# Substitutions in a minibinder against killer suppression protein

The target was killer suppression protein from Chloroflexota.

Target sequence: MDVYFASERLAKLLQTPRACTREFGPANAKWIPRRLDNLRFAANLHVMYSLPGGLHPLHGDRAETFAIKLQHGYRLIIAPADTPPPRKPDGGLDLEAIRSVTVLAVEDYHD

Starting binder sequence: MTISERIKEVKKRMKEVEKELKEAGEEIEEDPDNKELYIYLRILFYIYAILAEIKDKLKAKKAKQ

Predicted complex (target, then binder):
């Protein structure tokens, strides 16, 4: 899939191993690039359900965004890049038609 | 085979590749520096992308009939 980032600062942070180590620890400095590579190689968002870290829908004010697990309680937060996103006739997201995502954040669920 | 039967066969193969992606990913989580597992995972992604494209083309062809 095409992978975008919410800002240039976020893109630099997540793609700089030393900065990831400082911000998220040495384990996540290895796993963040691997999760990003999975996003880049996956044909569509549906495929991410089959991969480590999973694909976890968020709810409420964060509806239609997703979390992918990292290490130590961190998660990679993503959303469909298209606005409006592809939908099924029932109004739900069409994950097989979602072929571009935006990385929104890396978050610690303990916070 | 009919177009509908071809679509069903492609979906079945896609599900099989999804299972292989899950298993390869779990092996990588346990052995993260194994370059051969990473190469295998990328091959599985490539196979899945081809199957997804074939499914889309078959569905488009069926809609015209």
């Amino acid at each position: 899939m095409d992978v975008y980032f919410a800002s240039e600062r976020l893109a630099k942070l997540l793609q700089t191993p030393r900065a990831c180590t400082r911000e998220f620890g040495p384990a996540n400095a290895k796993w963040i690039p691997r999760r990003l590579d999975n996003l880049r190689f996956a044909a569509n968002l549906h495929v991410m359900y089959s991969l480590p870290g999973g694909l976890h829908p968020l709810h409420g004010d964060r509806a239609e965004t997703f979390a992918i697990k990292l290490q130590h309680g961190y998660r990679l937060i993503i959303a469909p890049a298209d606005t409006p996103p592809p939908r099924k006739p029932d109004g739900g997201l069409d994950l097989e038609a979602i072929r571009s995502v935006t990385v929104l954040a890396v978050e610690d669920y303990h916070d | 085979m009919t177009i509908s039967e071809r679509i069903k066969e492609v979906k079945k193969r896609m599900k099989e590749v999804e299972k292989e992606l899950k298993e390869a990913g779990e092996e990588i989580e346990e052995d993260p520096d194994n370059k051969e597992l990473y190469i295998y995972l990328r091959i599985l992604f490539y196979i899945y992308a081809i199957l997804a494209e074939i499914k889309d083309k078959l569905k488009a062809k069926k809609a015209k009939q």

All structures were predicted, and every binding outcome was inferred from them rather than measured.

## Design 1: E to A at position 18

The binder's E18, in its first helix, hydrogen-bonded to the target's H46. As far as predicted binding went, the substitution was detrimental. Alanine only grazed the target's S50, and losing the hydrogen bond probably explained the decline. The starting design remained the running best.

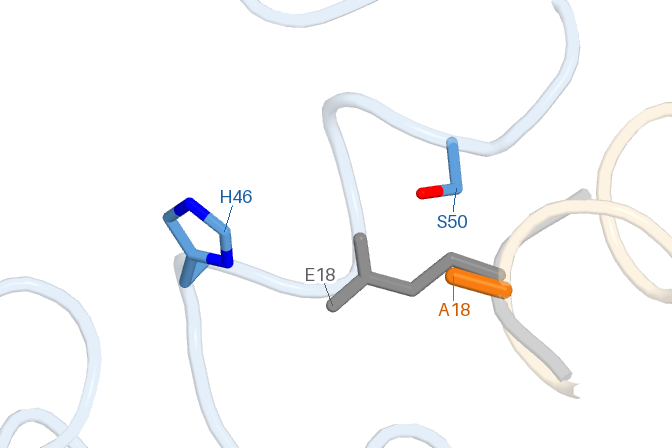
E to A at position 18 near the target's H46 and S50, with the old side chain gray, the new one orange and target residues blue. Dashes in these pictures mark polar contacts in a single prediction; the text counts only contacts that most of the models share.

## Design 2: E to R at position 29, P to Q at 32, Y to R at 38

E29 lay against the target's W31 and P52 and paired with its R35. Loop residue P32 touched the target's W31 and made a backbone hydrogen bond to its R34, which second-helix Y38 also touched.

Summed up briefly, the prediction was much worse, and the set was dropped. No reliable bound arrangement emerged. Adding arginines near the target's R34 and R35 may have caused repulsion.

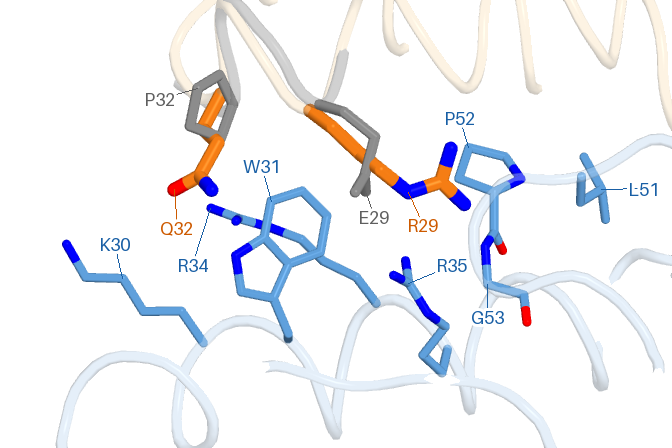
E to R at position 29 and P to Q at 32, overlaid on the earlier pose near the target's W31, R34 and R35.

## Design 3: A to V at position 52

A52, in the second helix, had no lasting target contact. With valine in place, the binder was predicted to bind more tightly. V52 reached the target's A43, its extra methyl groups probably filling a small gap. This became the running best.

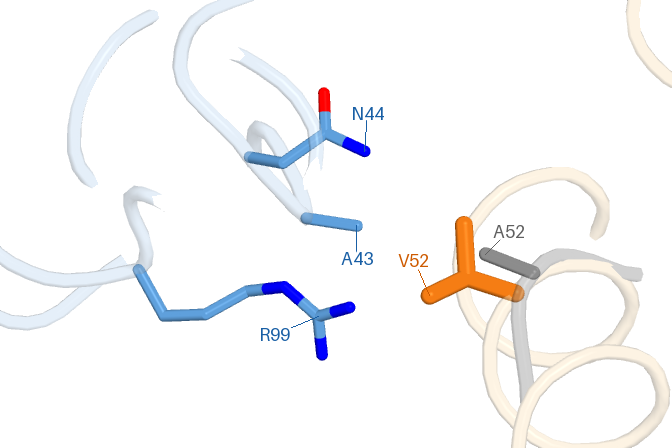
A to V at position 52 beside the target's A43, N44 and R99.

## Design 4: K to R at position 11, L to I at 21, R to K at 42

First-helix K11 had no stable contact, L21 rested on the target's L51, and second-helix R42 on the target's F41. Together, the substitutions were predicted to make the binder more potent than the running best, and all were carried forward.

R11 formed a salt bridge with the target's E96, I21 covered its S50 and L51, and K42 paired with its D37 while still touching its F41. The binder's L41 and F45 also gained nonpolar contacts, while K22 and Y48 each lost an interaction. Closer packing may have helped, but no substitution could be credited alone.

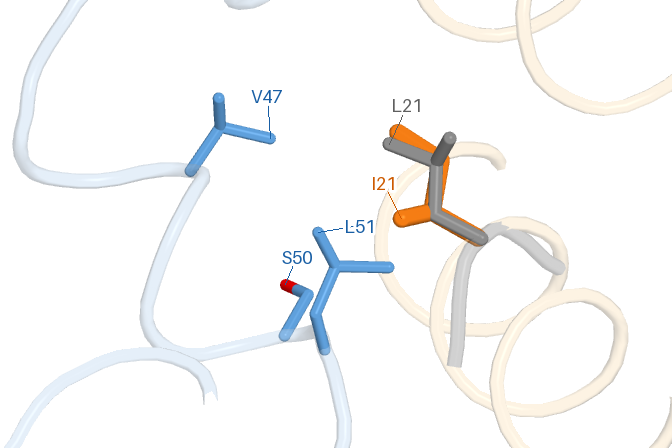
L to I at position 21 beside the target's V47, S50 and L51.

## Design 5: K to R at position 22, L to K at 41, F to V at 45

K22 skimmed the target's S50 and P52. In the second helix, L41 touched the target's L51, and F45 spanned its N38, F41, A42, V47 and L51. The predicted effect on binding was strongly unfavorable, and the set was discarded.

R22 gained a backbone hydrogen bond to the target's S50, and K41 a hydrogen bond to its N38, but V45 reached only its F41. The binder also lost polar links to the target's R34. The new bonds probably could not replace the ring's broad coverage.

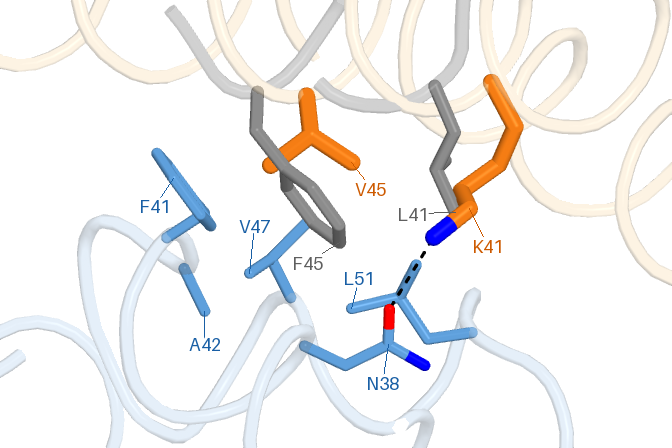
F to V at position 45 and L to K at 41 near the target's N38, F41 and L51.

## Design 6: K to S at position 22

K22 lay at the fringe of the target's S50 and P52. The predicted outcome was essentially no change in affinity. Serine hydrogen-bonded to the backbone of the target's S50, perhaps gaining little over bonding to water. The running best stood.

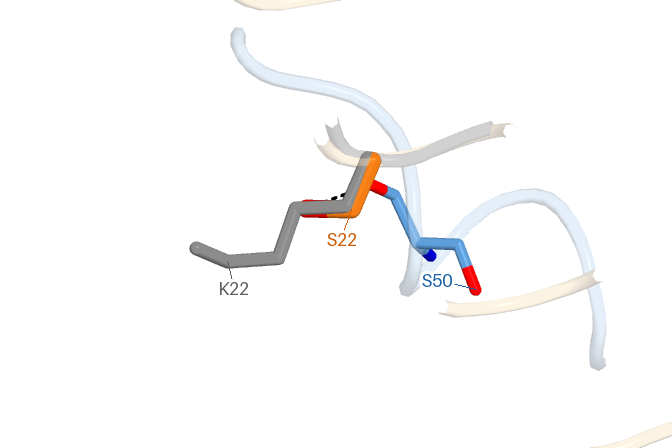
K to S at position 22 beside the target's S50.

## Design 7: E to F at position 26, E to A at 29, F to A at 45

E26 brushed the target's P52, E29 met its W31, R35 and P52, and F45 covered the patch around its F41 and L51. For predicted binding, the set was severely detrimental and was not kept. None of the new residues held a target contact. Removing the ring at 45 was a plausible cause, though it was not isolated.

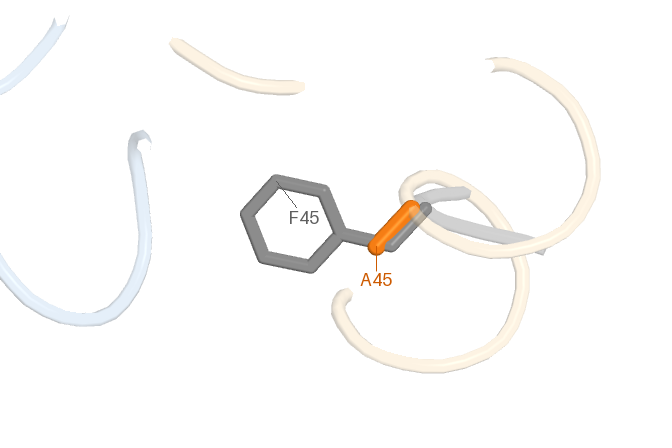
F to A at position 45, with the old binder overlaid on the new pose and no target residue close enough to draw.

## Design 8: E to S at position 18, I to V at 21, D to E at 33

E18 bonded to the target's H46, I21 touched its S50 and L51, and loop residue D33 paired with its R34. In a word, the prediction was worse, so the running best stayed.

V21 kept both contacts, and E33 paired with the target's K30 as well as its R34. S18, however, lost the hydrogen bond and only skimmed the target's V47 and S50, making it the likeliest cause in light of design 1.

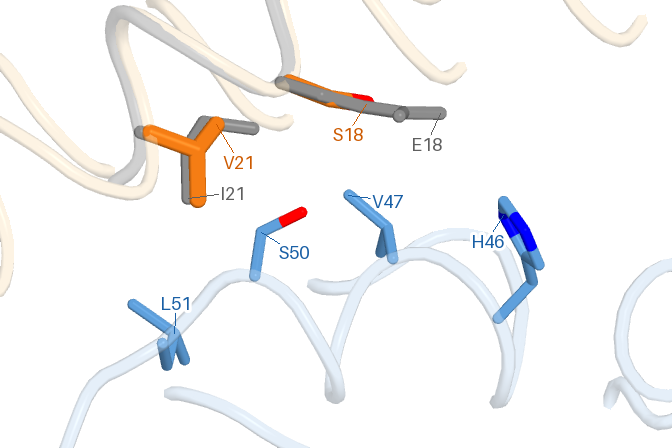
I to V at position 21 and E to S at 18 near the target's H46, S50 and L51.

## Design 9: R to W at position 11

R11 formed a salt bridge with the target's E96. With tryptophan there, the binder was predicted to bind about as before. W11 found no lasting contact, suggesting that the bridge contributed little. The running best kept arginine.

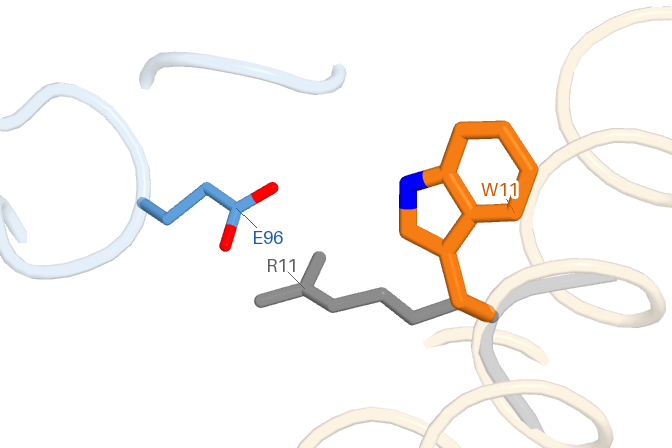
R to W at position 11 near the target's E96.

## Design 10: E to T at position 18

E18 hydrogen-bonded to the target's H46. Threonine was predicted to leave the binder less potent than the running best and was dropped. It only brushed the target's V47 and S50, and the binder's I21 lost contact with that serine. Like alanine and serine, threonine seemed too short to reach the histidine.

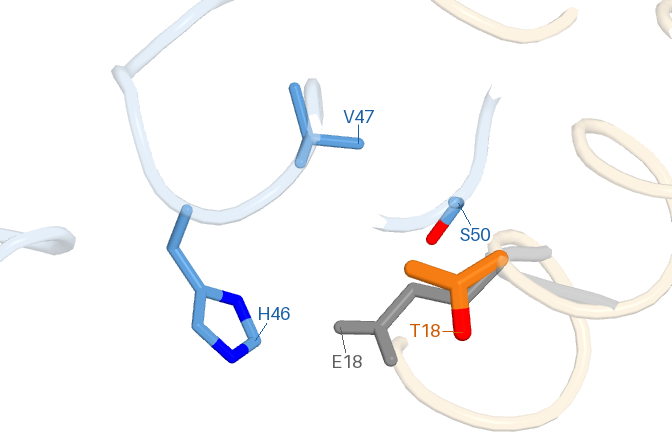
E to T at position 18 near the target's H46, V47 and S50.

## Design 11: K to R at position 12

First-helix K12 held no target contact. The substitution had no appreciable predicted effect and was not adopted. Arginine also stayed clear of the target and preserved the charge, so little change was to be expected.

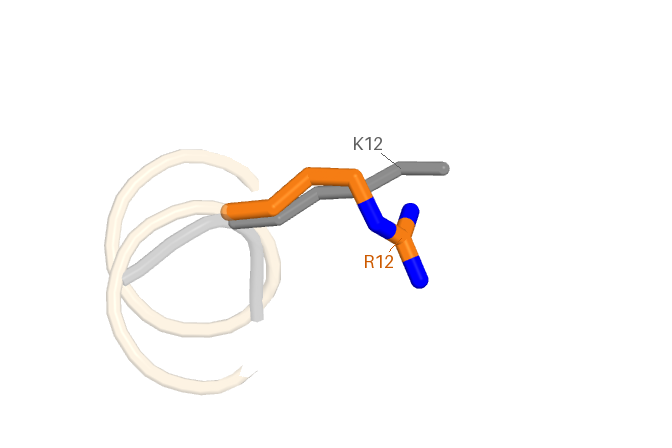
K to R at position 12, with no target residue near enough to draw.

## Design 12: R to K at position 13, K to R at 15, K to S at 22

First-helix R13 and K15 had no stable contacts, while K22 grazed the target's S50 and P52. The predicted outcome was roughly unchanged affinity. K13 and R15 remained outside the interface, and S22 again bonded to the backbone of the target's S50 without evident benefit. None was retained.

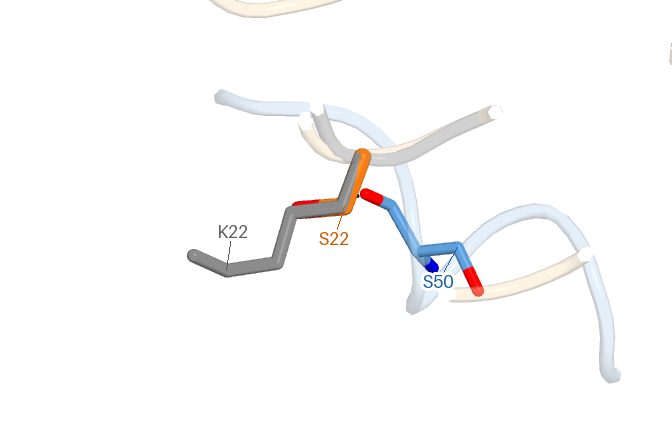
K to S at position 22 next to the target's S50.

## Design 13: M to Q at position 1, R to K at 11, P to E at 32

Terminal M1 had no lasting contact, R11 paired with the target's E96, and P32 touched its W31 and backbone-bonded to its R34. As far as predicted binding went, the set was neutral, and it was left behind.

Neither Q1 nor K11 engaged the target. E32 kept proline's contacts and added a hydrogen bond to the target's W31. The binder's D33 gained the target's K30, while E29 lost its hold on the target's W31 and R35. These exchanges may have balanced out.

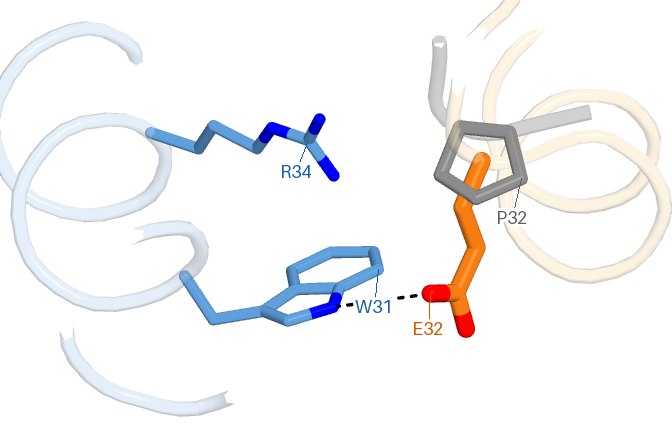
P to E at position 32 beside the target's W31 and R34.

## Design 14: E to A at position 18, I to A at 21, K to I at 42

E18 bonded to the target's H46, I21 covered its S50 and L51, and K42 met its D37 and F41. Put briefly, the prediction was far worse, and the set was rejected. No dependable complex was modelled. Stripping polar links and nonpolar bulk across both helices probably compounded the cost seen with A18 alone.

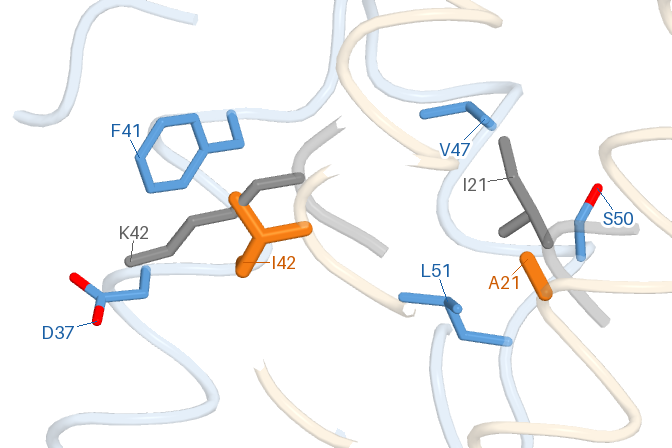
I to A at position 21 and K to I at 42 near the target's D37, F41, S50 and L51.

## Design 15: G to P at position 25, E to K at 29, A to L at 49

First-helix G25 grazed the target's L51 and P52, E29 met its W31, R35 and P52, and second-helix A49 brushed its A43. With these substitutions, the binder was predicted to bind much more loosely, and they were dropped.

Its placement was too uncertain to assign contacts. Proline may have distorted the helix, lysine repelled the target's R35, or leucine crowded the interface.

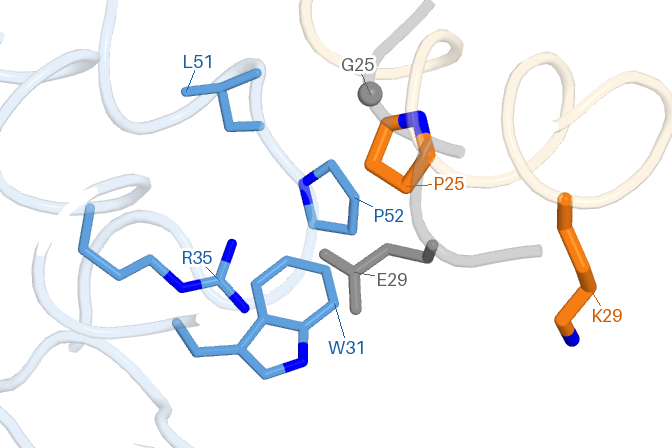
E to K at position 29 and G to P at 25, overlaid on the earlier pose near the target's W31, R35, L51 and P52.

## Design 16: E to D at position 18, F to I at 45, K to I at 55

E18 bonded to the target's H46, F45 covered the patch around its F41 and L51, and second-helix K55 paired with its E96. The set was predicted to make the binder far less potent than the running best and was discarded.

The shorter D18 bonded to the target's S50 instead, I45 retained only its F41 and L51, and I55 had no stable partner. Polar links to the target's R34 also disappeared. Reach and shape apparently mattered even where charge or hydrophobicity was preserved.

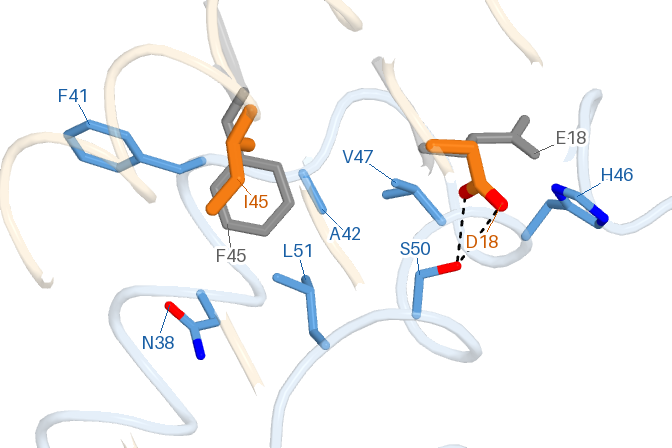
F to I at position 45 and E to D at 18 near the target's F41, H46, S50 and L51.

## Design 17: G to E at position 25, F to H at 45, V to F at 52

G25 skimmed the target's L51 and P52, F45 spanned the patch around its F41, and V52 touched its A43. The predicted effect was highly unfavorable, and the running best stayed. No credible binding arrangement appeared. Histidine may have been too polar for that patch, or the larger residues at 25 and 52 may not have fitted.

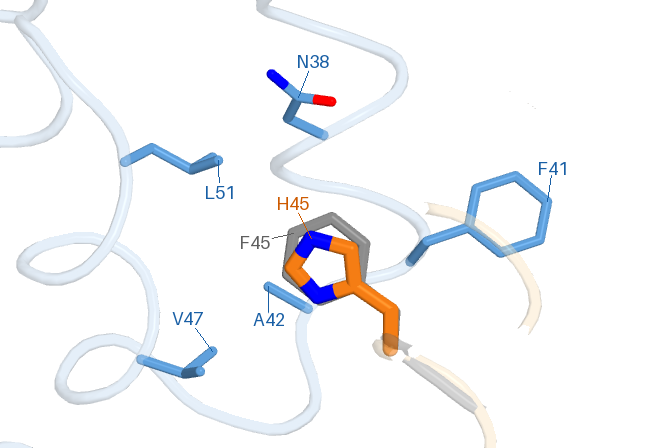
F to H at position 45, overlaid on the earlier pose near the target's F41, A42, V47 and L51.

## Design 18: L to V at position 41

The binder's L41 rested on the target's L51. The predicted outcome was no real change in affinity. Valine scarcely reached that leucine, and the binder's E29 and P32 lost contacts around the target's W31 and R35, suggesting that these interactions were secondary. The running best kept leucine.

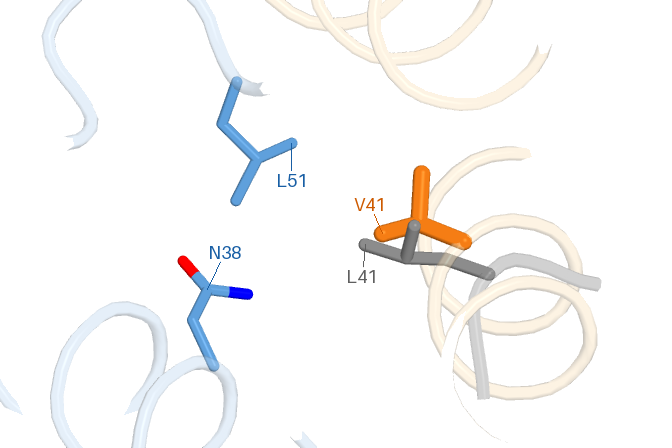
L to V at position 41 near the target's N38 and L51.

## Design 19: E to D at position 9, Y to E at 38, K to L at 55

First-helix E9 had no lasting contact, Y38 lay against and hydrogen-bonded to the target's R34, and K55 paired with its E96. For predicted binding, the set was beneficial, and it became the running best.

E38 stayed against the target's R34 and formed a salt bridge with it, while D9 and L55 held no contacts. The binder's I28 also reached that arginine, D33 switched from it to the target's K30, and E29 lost its bridge to the target's R35. Charge matching at 38 was a plausible explanation, but it was not tested alone.

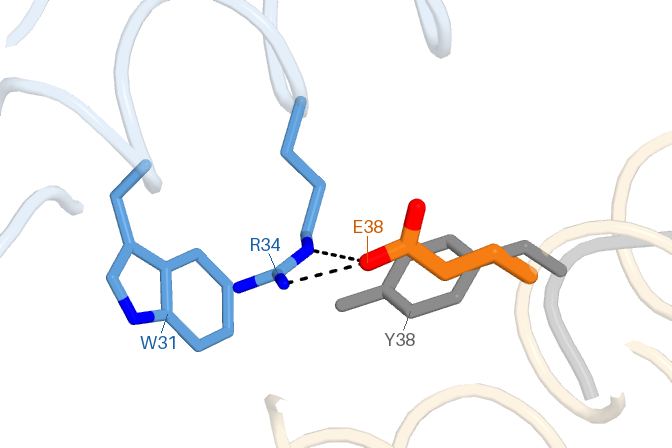
Y to E at position 38 beside the target's W31 and R34.

## The overall best design

Design 19 was the overall best, combining the substitutions of designs 3, 4 and 19. Its interface was modelled with confidence, and its predicted binding was far better than the starting design's.

Final binder sequence: MTISERIKDVRKRMKEVEKEIKEAGEEIEEDPDNKELEIYLKILFYIYAILVEILDKLKAKKAKQ

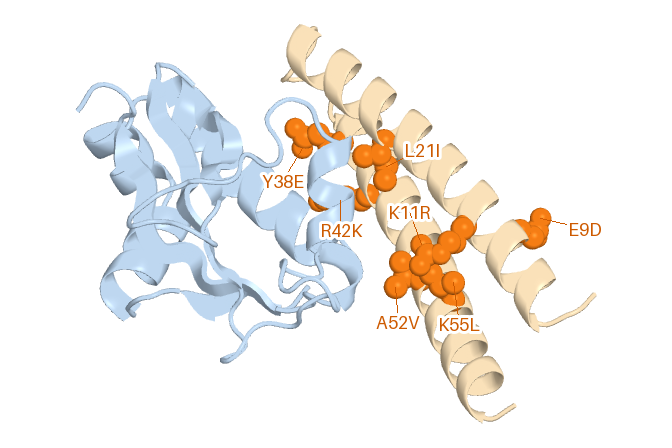
The final complex, with the target pale blue, the binder pale orange and side chains differing from the start as orange spheres.

## What this target wants from a binder

The predictions favored nonpolar coverage of the target's F41, A42, V47 and L51, centered on the binder's F45 and flanked by I21, L41 and Y48. Every design replacing F45 fared far worse, although each carried other substitutions. Valine at 52, against the target's A43, was the only improvement shown in isolation.

Among polar residues, the predictions most clearly favored glutamate at 18, long enough to reach the target's H46. They were also consistent with acidic residues at 33 and 38 facing the target's K30 and R34, and lysine at 42 facing its D37. The binder's D56 paired with the target's R99 but was never varied. Positions 11, 12 and 22 tolerated the single substitutions tried, and salt bridges to the target's E96 appeared dispensable.

The predictions argued against shortening E18 or replacing F45. More tentatively, since these changes came only in groups, they disfavored positive charge at 29 or 38, replacing G25, and bulky side chains at 49 or 52.